# Substitutions in an antibody Fv against a UPF0235 protein

The target, UPF0235 protein D5R98_06635 from Desulfonatronovibrio, possibly a single domain of it: MDFLEKIDDSTWRVRILVQPGAKNSEIQGIQENRLKVRIQARPVEGKANKDLCSFLAQAIGIRKSQLQLEKGLTSRQKSILISGVSEDLRKIFIKKYNHFN

The starting Fv: VH: EVQLQESGPSLVKPSQTLSLTCSVTGDSGILTSWSWIRKFPGNKLEYMGYILLDGDTQYHPSLKSRISITRDTSKNQHYLQLSSVTTEDTATYYCANKFGEYWGEGTLVTVSA VL: DIVLTQSPATLSVTPGDSVSLSCRASQSVRYFLHWYQQKSHESPRLLIKYASTLVSGIPSRFSGSGSGTDFTLSINSVETEDFGMYFCQQSDGDTFTFGGGTKLEIK

Structure prediction before any mutation:
């Protein structure tokens, strides 16, 4: 999966396309090999990044501290490291979100 | 369809440990986190805590010394233990997934001498 | 603990009325605020997640709005099956909390 890359047995990279300032927070699906995510936070970069991490952590069932913005601090195209997750959790994450159009 | 069902005693004596089981059916393996919630007389809800798929837990601070949430993924079950109960623990106990999309029917537990 | 204060405690309406229920948080929960309905002898039912997202299968007469500390659940043209308790719940803190509830009852 181009949007989800294994780094090691407990660390994954997810590639994101973020749309801040949306009416509703939601994962819309995969676009251009990125997980497209709408978030309600205004496009003030610090708020959007914080809200994105909080929303993603809740959506996949992990703690916020397991998400680290790696690239794209000021870009809509972001890379986020997910740490401390088992292979079972990754498989559940892929199963849950790999069916979006 | 995902279904959750609580089971356990309906009557527990003060100072004992309340033990409940939540059995999950119909989940295709996409639900990752599980919760226990209780409703007191007077229609007040308390979010007791949750367990993540990896076994990590978060508990309401008022319950932290008395609560344990565990799970057995091979049986599709998760469990609540609440030690040293008092009459103030009388409530209807619900299991749910963390996001509250699916709830059990609830089980009334009365703590009485 | 993040305290959620719901008002009014009781709201008496006639079917067909449109109503708004309030939830106020003691500190910002951003948009991590969810709404539940609980009818007598039933389990809670999730209506709205993340302040404004209508859950699949919930009638479109329900809507949510707000962010930060002030949130509203709106019911456009209340139907007889809508009477019961309504709770808000926040998931921004490590400890999740519920509001005290609003009872929606027939006038």
């Amino acid at each position: 999966m181009d949007f989800l890359e294994k780094i090691d047995d407990s660390t994954w990279r997810v590639r994101i396309l973020v749309q801040p300032g949306a009416k509703n927070s939601e994962i819309q699906g995969i676009q251009e090999n990125r997980l497209k995510v709408r978030i309600q936070a205004r496009p003030v970069e610090g708020k959007a990044n914080k809200d994105l991490c909080s929303f993603l952590a809740q959506a996949i069932g992990i703690r916020k501290s397991q998400l680290q913005l790696e690239k794209g601090l000021t870009s809509r195209q972001k890379s986020i490291l997910i740490s401390g997750v088992s292979e079972d959790l990754r498989k559940i994450f892929i199963k849950k979100y790999n069916h979006f159009n | 369809e995902v279904q959750l069902q609580e089971s356990g005693p309906s009557l527990v004596k003060p100072s004992q440990t309340l033990s409940l089981t939540c059995s999950v059916t119909g989940d295709s393996g996409i639900l990752t986190s599980w919760s226990w919630i209780r409703k007191f007389p007077g229609n007040k809800l308390e979010y007791m805590g949750y367990i993540l798929l990896d076994g990590d837990t978060q508990y309401h601070p008022s319950l932290k010394s008395r609560i344990s949430i565990t799970r057995d993924t091979s049986k599709n079950q998760h469990y609540l233990q609440l030690s040293s109960v008092t009459t103030e623990d009388t409530a209807t106990y619900y299991c749910a997934n963390k996001f509250g999309e699916y709830w059990g029917e609830g089980t009334l537990v009365t703590v009485s001498a | 603990d993040i305290v959620l204060t719901q008002s009014p405690a009781t709201l008496s309406v006639t079917p067909g009325d449109s109503v708004s229920l309030s939830c106020r948080a003691s500190q910002s929960v951003r948009y991590f605020l969810h709404w539940y309905q609980q009818k007598s002898h039933e389990s809670p039912r999730l209506l709205i997640k993340y302040a404004s997202t209508l859950v699949s299968g919930i009638p479109s007469r329900f809507s949510g709005s707000g962010s930060g500390t002030d949130f509203t659940l709106s019911i456009n043209s209340v139907e007889t099956e809508d009477f019961g308790m309504y709770f808000c719940q926040q998931s921004d803190g490590d400890t999740f909390t519920f509001g005290g509830g609003t009872k929606l009852e027939i006038k």

The site took in a helical stretch from K50 to I60, the following loop through R63, a second helical patch from D88 to K96, and strand and loop residues around S25 and Q40. Binder residues carry HC (heavy chain) or LC (light chain), unprefixed residues are the target's, and numbering is sequential along each chain. All structures and binding effects here are model predictions, and experiments might show otherwise.

## 1. LC R30Q

In CDR-L1, LC R30 formed a salt bridge with D51, hydrogen-bonded to S54 and packed against K50, with the like charge of K64 nearby. The candidate ranked far lower than the starting design and could not be placed reliably. Glutamine cannot form the salt bridge, which probably mattered more than any relief from repulsion.

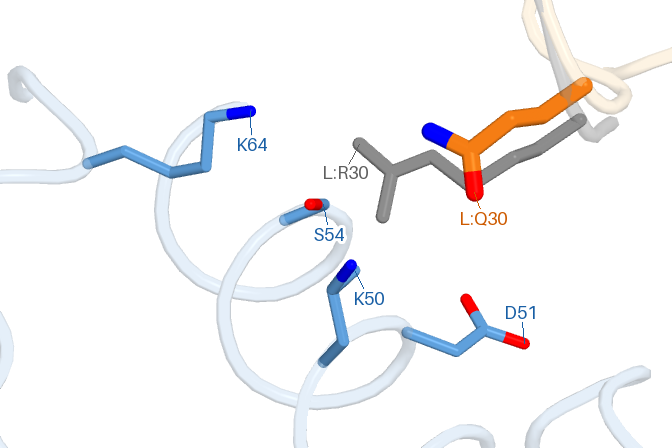
LC R30Q beside K50, D51, S54 and K64, with the old side chain gray, the new one orange and target residues blue. Each close-up shows one of several predicted models, with close polar atoms joined by dashes; a bond that most other predictions lack is treated as absent in the text.

## 2. HC D56E/LC F32I

HC D56 in CDR-H2 paired with R63, while LC F32 in CDR-L1 rested on S54, F55 and Q58. The predicted effect was strongly negative, leaving no trustworthy pose. Either the longer acid or the missing ring could have been responsible.

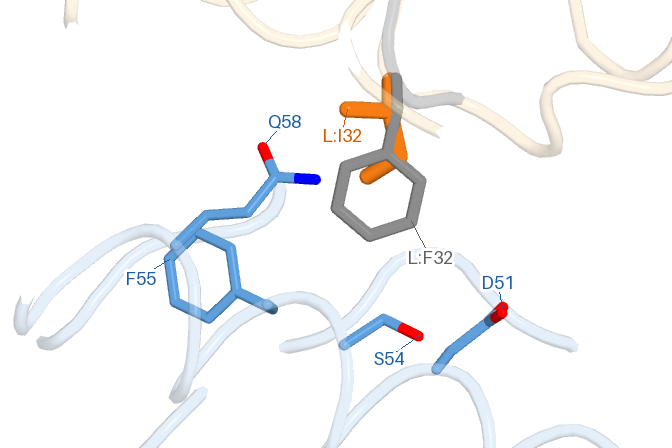
LC F32I, laid onto the earlier pose, with D51, S54, F55 and Q58.

## 3. HC F99Q

HC F99 in CDR-H3 lay against Q58 and A59. The candidate ranked higher and became the running best. The glutamine hydrogen-bonded to the backbone of A59 and I60, suggesting that this helix end suited a polar partner better than a ring. Nearby, LC Y50 reached Q58 and A59, and HC D27 paired with K95, although hydrogen bonds from HC S28 to K95 and HC Q58 to R63 were lost.

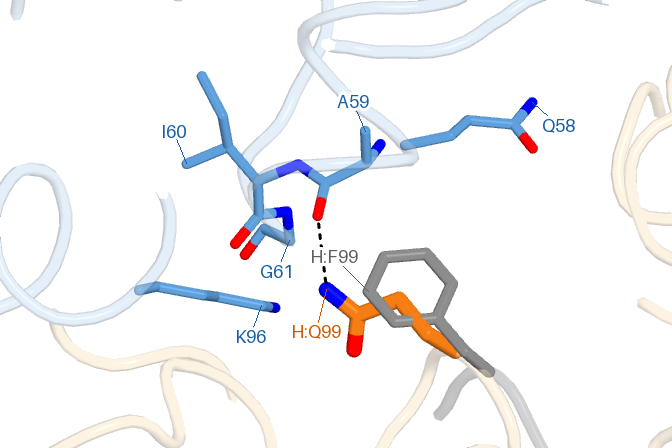
HC F99Q with Q58, A59, I60, G61 and K96.

## 4. LC Y31R

LC Y31 in CDR-L1 packed against S25, Q40 and D51 and hydrogen-bonded to S25 and D51. Arginine was predicted to be very harmful. It kept only the packing on Q40 and formed no salt bridge with D51, so a flexible, charged chain seemed a poor replacement for a flat ring here.

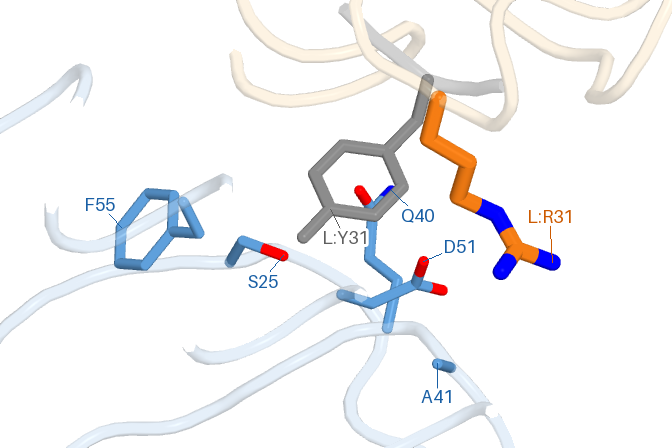
LC Y31R with S25, Q40, A41, D51 and F55.

## 5. HC I30A/LC Y50S

HC I30 in CDR-H1 leaned on K95. LC Y50 in CDR-L2 covered F55 and Q58 and hydrogen-bonded to the A59 backbone. Shortening both ranked far lower, with no dependable binding mode. Lost packing was a plausible cause, but the share of each substitution was unknown.

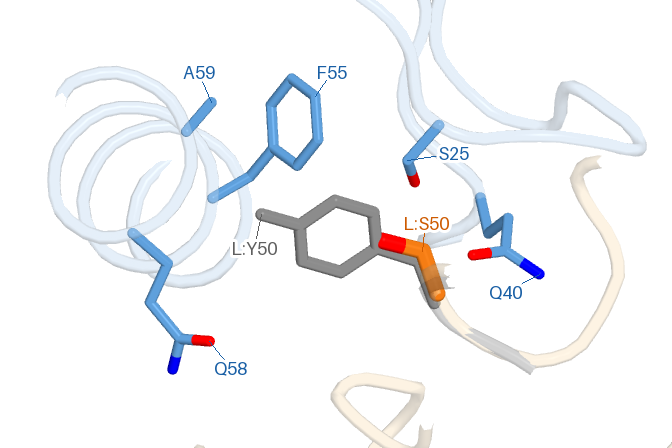
LC Y50S, laid onto the earlier pose, with S25, Q40, F55, Q58 and A59.

## 6. LC T53I

LC T53 in CDR-L2 hydrogen-bonded to the S25 backbone. The predicted effect of isoleucine was strongly negative. It packed against N24 instead, and the neighboring LC S52 lost its bond to the K23 backbone. The small hydroxyl side chain had probably helped align the loop with this edge of the target.

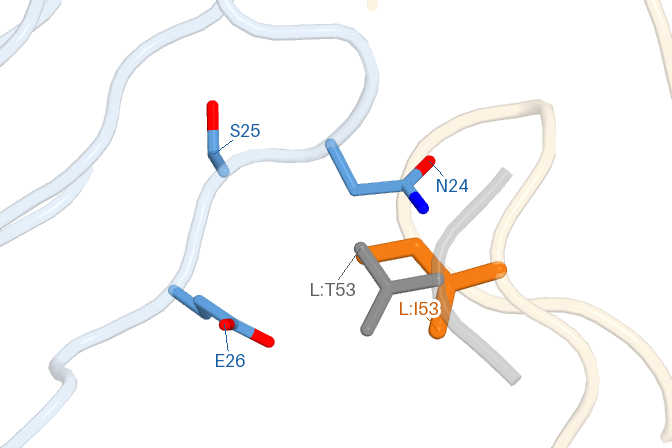
LC T53I with N24, S25 and E26.

## 7. HC D27T

HC D27 in CDR-H1 formed a salt bridge with K95. With threonine the candidate ranked far lower, and its placement was uncertain. Removing an acid near a lysine-rich patch may have hurt, though the starting design had bound in the model without that bridge, so the contact alone hardly explained the drop.

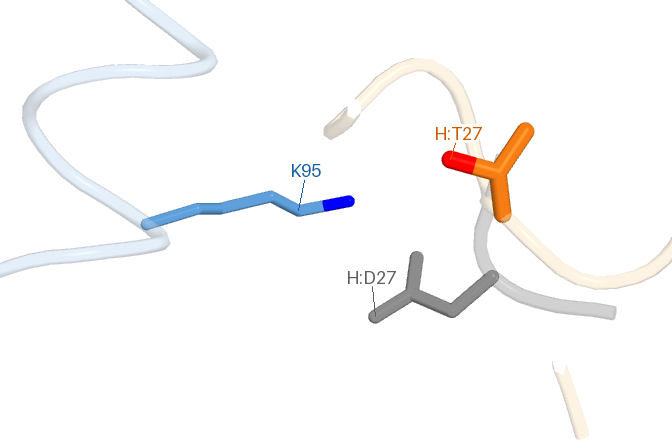
HC D27T with K95.

## 8. LC Y50T

LC Y50 still sat on F55 and Q58, bonded to the A59 backbone. Threonine was predicted to be harmless, ranking about level with the running best, and was not kept. It retained the F55 packing and bonded to Q40 through its own backbone, while contacts elsewhere reshuffled. The ring was apparently dispensable.

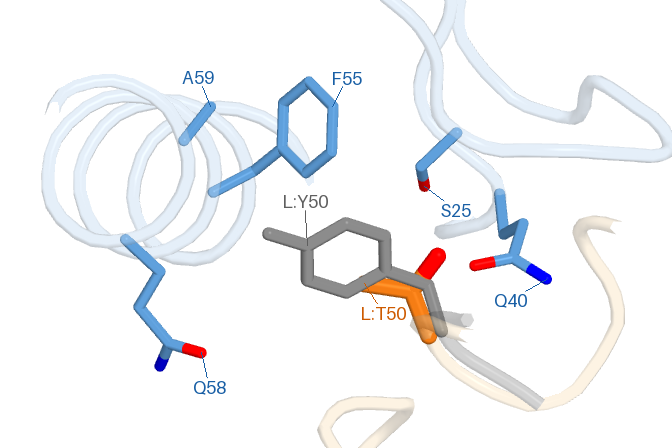
LC Y50T with S25, Q40, F55, Q58 and A59.

## 9. HC I30L/LC Y31F

HC I30 touched K95, and LC Y31 lay among S25, Q40 and D51, its hydroxyl offering hydrogen bonds. This candidate ranked far higher and became the running best.

The leucine extended to K96 as well as K95. The phenylalanine gave up the hydrogen bonds but kept the packing and added I39 and F55, while LC R30 regained its bridge to D51. Better nonpolar fit probably outweighed the lost polar contacts, which included HC D27 with K95 and bonds to the A59 backbone. Neither substitution was tested alone.

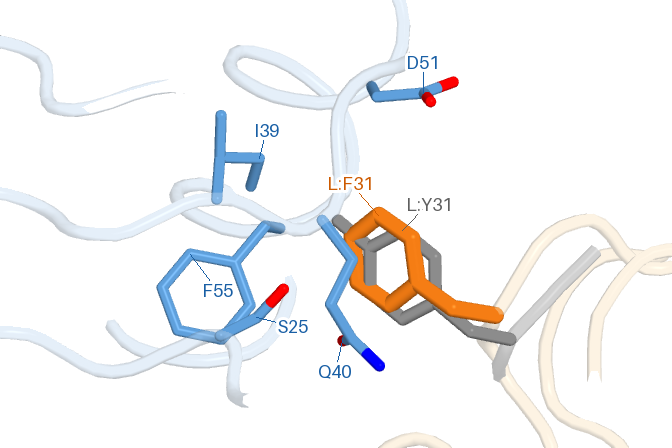
LC Y31F with S25, I39, Q40, D51 and F55.

## 10. LC Y50R

LC Y50 now packed on F55, with its backbone bonded to Q40. Arginine was predicted to be very harmful. It kept both contacts and added packing and a hydrogen bond at S25, but LC F31 lost S25 and I39, and HC L53 left L89. Since threonine had been tolerated, the likely trouble was a long, charged side chain crowding its neighbor.

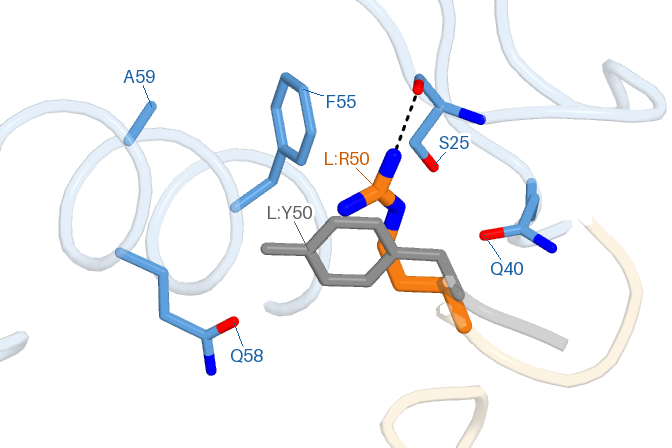
LC Y50R with S25, Q40, F55, Q58 and A59.

## 11. HC L53R/LC F32I

HC L53 in CDR-H2 packed against L89, and LC F32 spanned S54, F55 and Q58. The pair ranked lower. The arginine gained a salt bridge with D88 and packed on L89 and I92, but the isoleucine no longer reached Q58. Backbone hydrogen bonds linking LC S91 to Q58 and LC T53 to S25 also went. Both candidates carrying LC F32I had fallen, casting suspicion on it without isolating it.

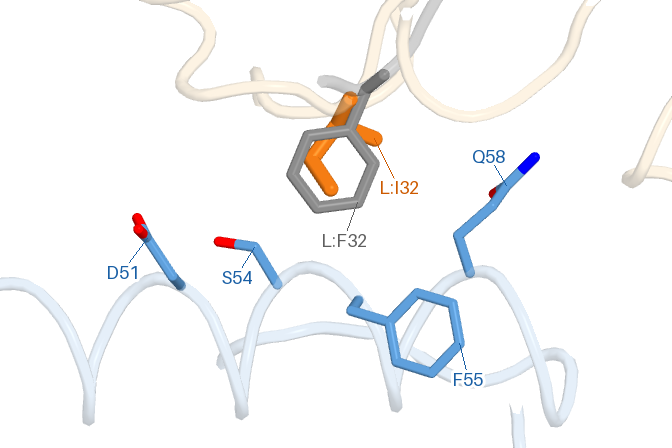
LC F32I with D51, S54, F55 and Q58.

## 12. HC L30T/HC L52Y

HC L30 lay along K95 and K96, and HC L52 in CDR-H2 touched I62. The predicted effect was neutral, and the running best stayed. The threonine only grazed I92 and K96, whereas the tyrosine spread over G61, I62 and R63. A loss and a gain may have cancelled.

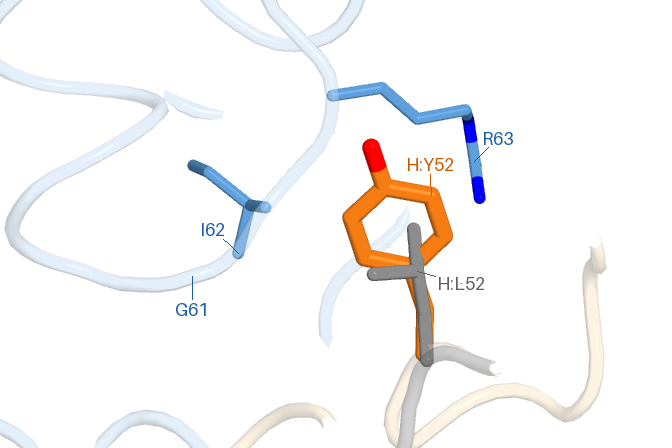
HC L52Y with G61, I62 and R63.

## 13. HC S33G

HC S33 in CDR-H1 made only glancing contact with G61. Glycine was predicted to be helpful, and the candidate became the running best. It had no persistent target contact, so the contacts did not explain the gain. Extra room or backbone freedom may have let the loop settle.

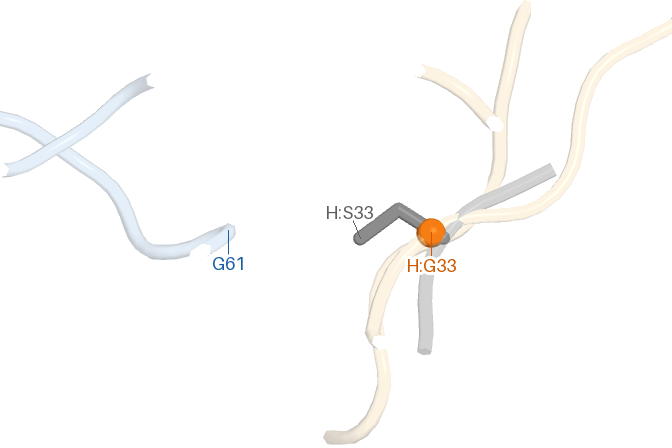
HC S33G with G61.

## 14. HC L30E

HC L30 packed on K95 and K96. Glutamate ranked far lower. Instead of pairing with the lysines, it brushed R13 and E70 in a different pose. The leucine had probably been using the nonpolar stems of those lysines, a role for which an acid was poorly suited.

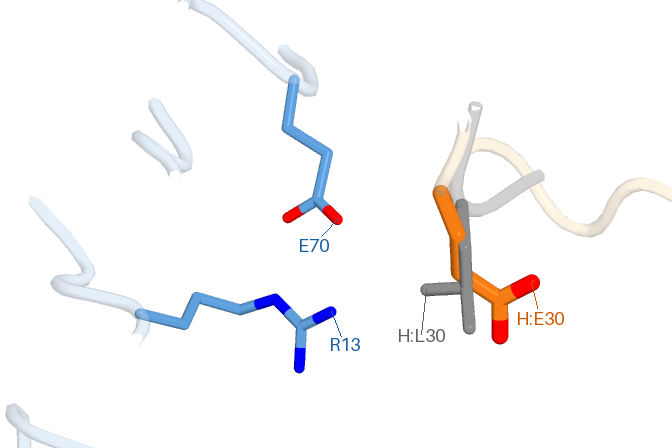
HC L30E with R13 and E70, the old binder laid onto the new pose.

## 15. HC D27Q/HC L30Y

HC D27 was again paired with K95, beside HC L30 on K95 and K96. The predicted effect was strongly negative, and no convincing pose emerged. Losing the acid echoed HC D27T, although the bulky tyrosine could also have contributed.

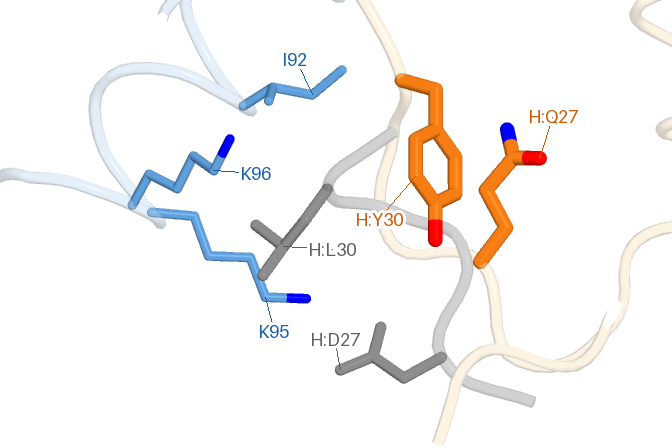
HC D27Q/HC L30Y, laid onto the earlier pose, with I92, K95 and K96.

## 16. LC S52V

LC S52 in CDR-L2 hydrogen-bonded to Q40 and the K23 backbone. Valine was predicted to be harmless but brought no gain and was not carried forward. It packed against N24, and HC L52 picked up G61, perhaps enough to offset the lost bonds.

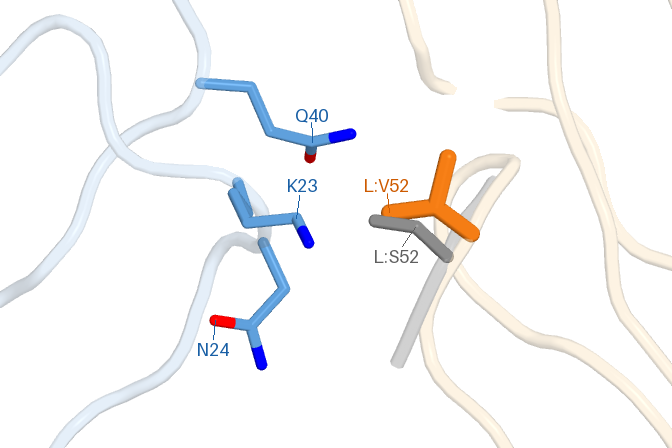
LC S52V with K23, N24 and Q40.

## 17. HC L30Q

HC L30 remained against K95 and K96. With glutamine the candidate ranked far lower. The new side chain held no lasting contact, the pose shifted, and HC D54 lost a salt bridge with R63. A neutral amide thus fared poorly too, suggesting that long polar side chains, charged or not, were a bad fit.

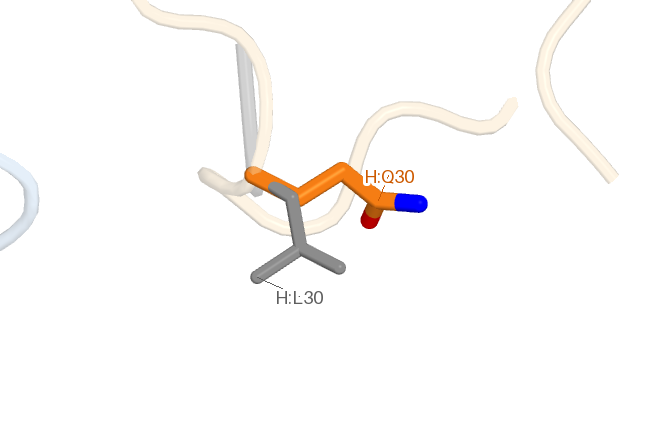
HC L30Q, with the old binder laid onto the new pose and no target residue close enough to draw.

## The resulting design

The overall best was candidate 13, carrying HC I30L/HC S33G/HC F99Q/LC Y31F. It ranked far higher than the starting design, and its interface was predicted with confidence.

Its sequence: VH: EVQLQESGPSLVKPSQTLSLTCSVTGDSGLLTGWSWIRKFPGNKLEYMGYILLDGDTQYHPSLKSRISITRDTSKNQHYLQLSSVTTEDTATYYCANKQGEYWGEGTLVTVSA VL: DIVLTQSPATLSVTPGDSVSLSCRASQSVRFFLHWYQQKSHESPRLLIKYASTLVSGIPSRFSGSGSGTDFTLSINSVETEDFGMYFCQQSDGDTFTFGGGTKLEIK

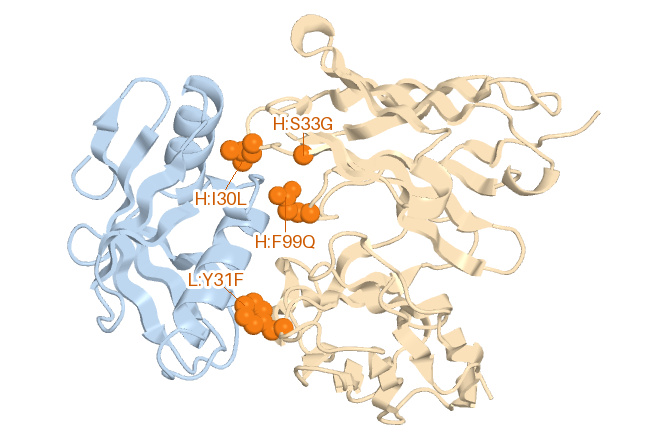
The whole final complex, with the target pale blue, the binder pale orange and side chains that differ from the start as orange spheres.

## What the target wanted

On the light chain, the predictions favored arginine at LC 30 opposite D51, phenylalanine at LC 31 against I39 and F55, and threonine at LC 53 for the S25 backbone. Keeping the LC F32 ring over S54, F55 and Q58 also looked prudent. LC 50 accepted tyrosine or threonine, and LC 52 serine or valine.

On the heavy chain, they favored aspartate at HC 27 and leucine at HC 30 beside K95 and K96, glycine at HC 33, and glutamine at HC 99 for the backbone around Q58. HC D54 and HC D56 paired with R63, and HC L52 and HC L53 covered I62 and L89. The support for HC L30 and LC F31 as improvements was joint.

The predictions argued against arginine at LC 31 or LC 50, glutamate or glutamine at HC 30, and removing the charge at LC 30 or HC 27 or the hydroxyl at LC 53. A new salt bridge or hydrogen bond did not ensure better predicted binding when neighboring contacts were lost.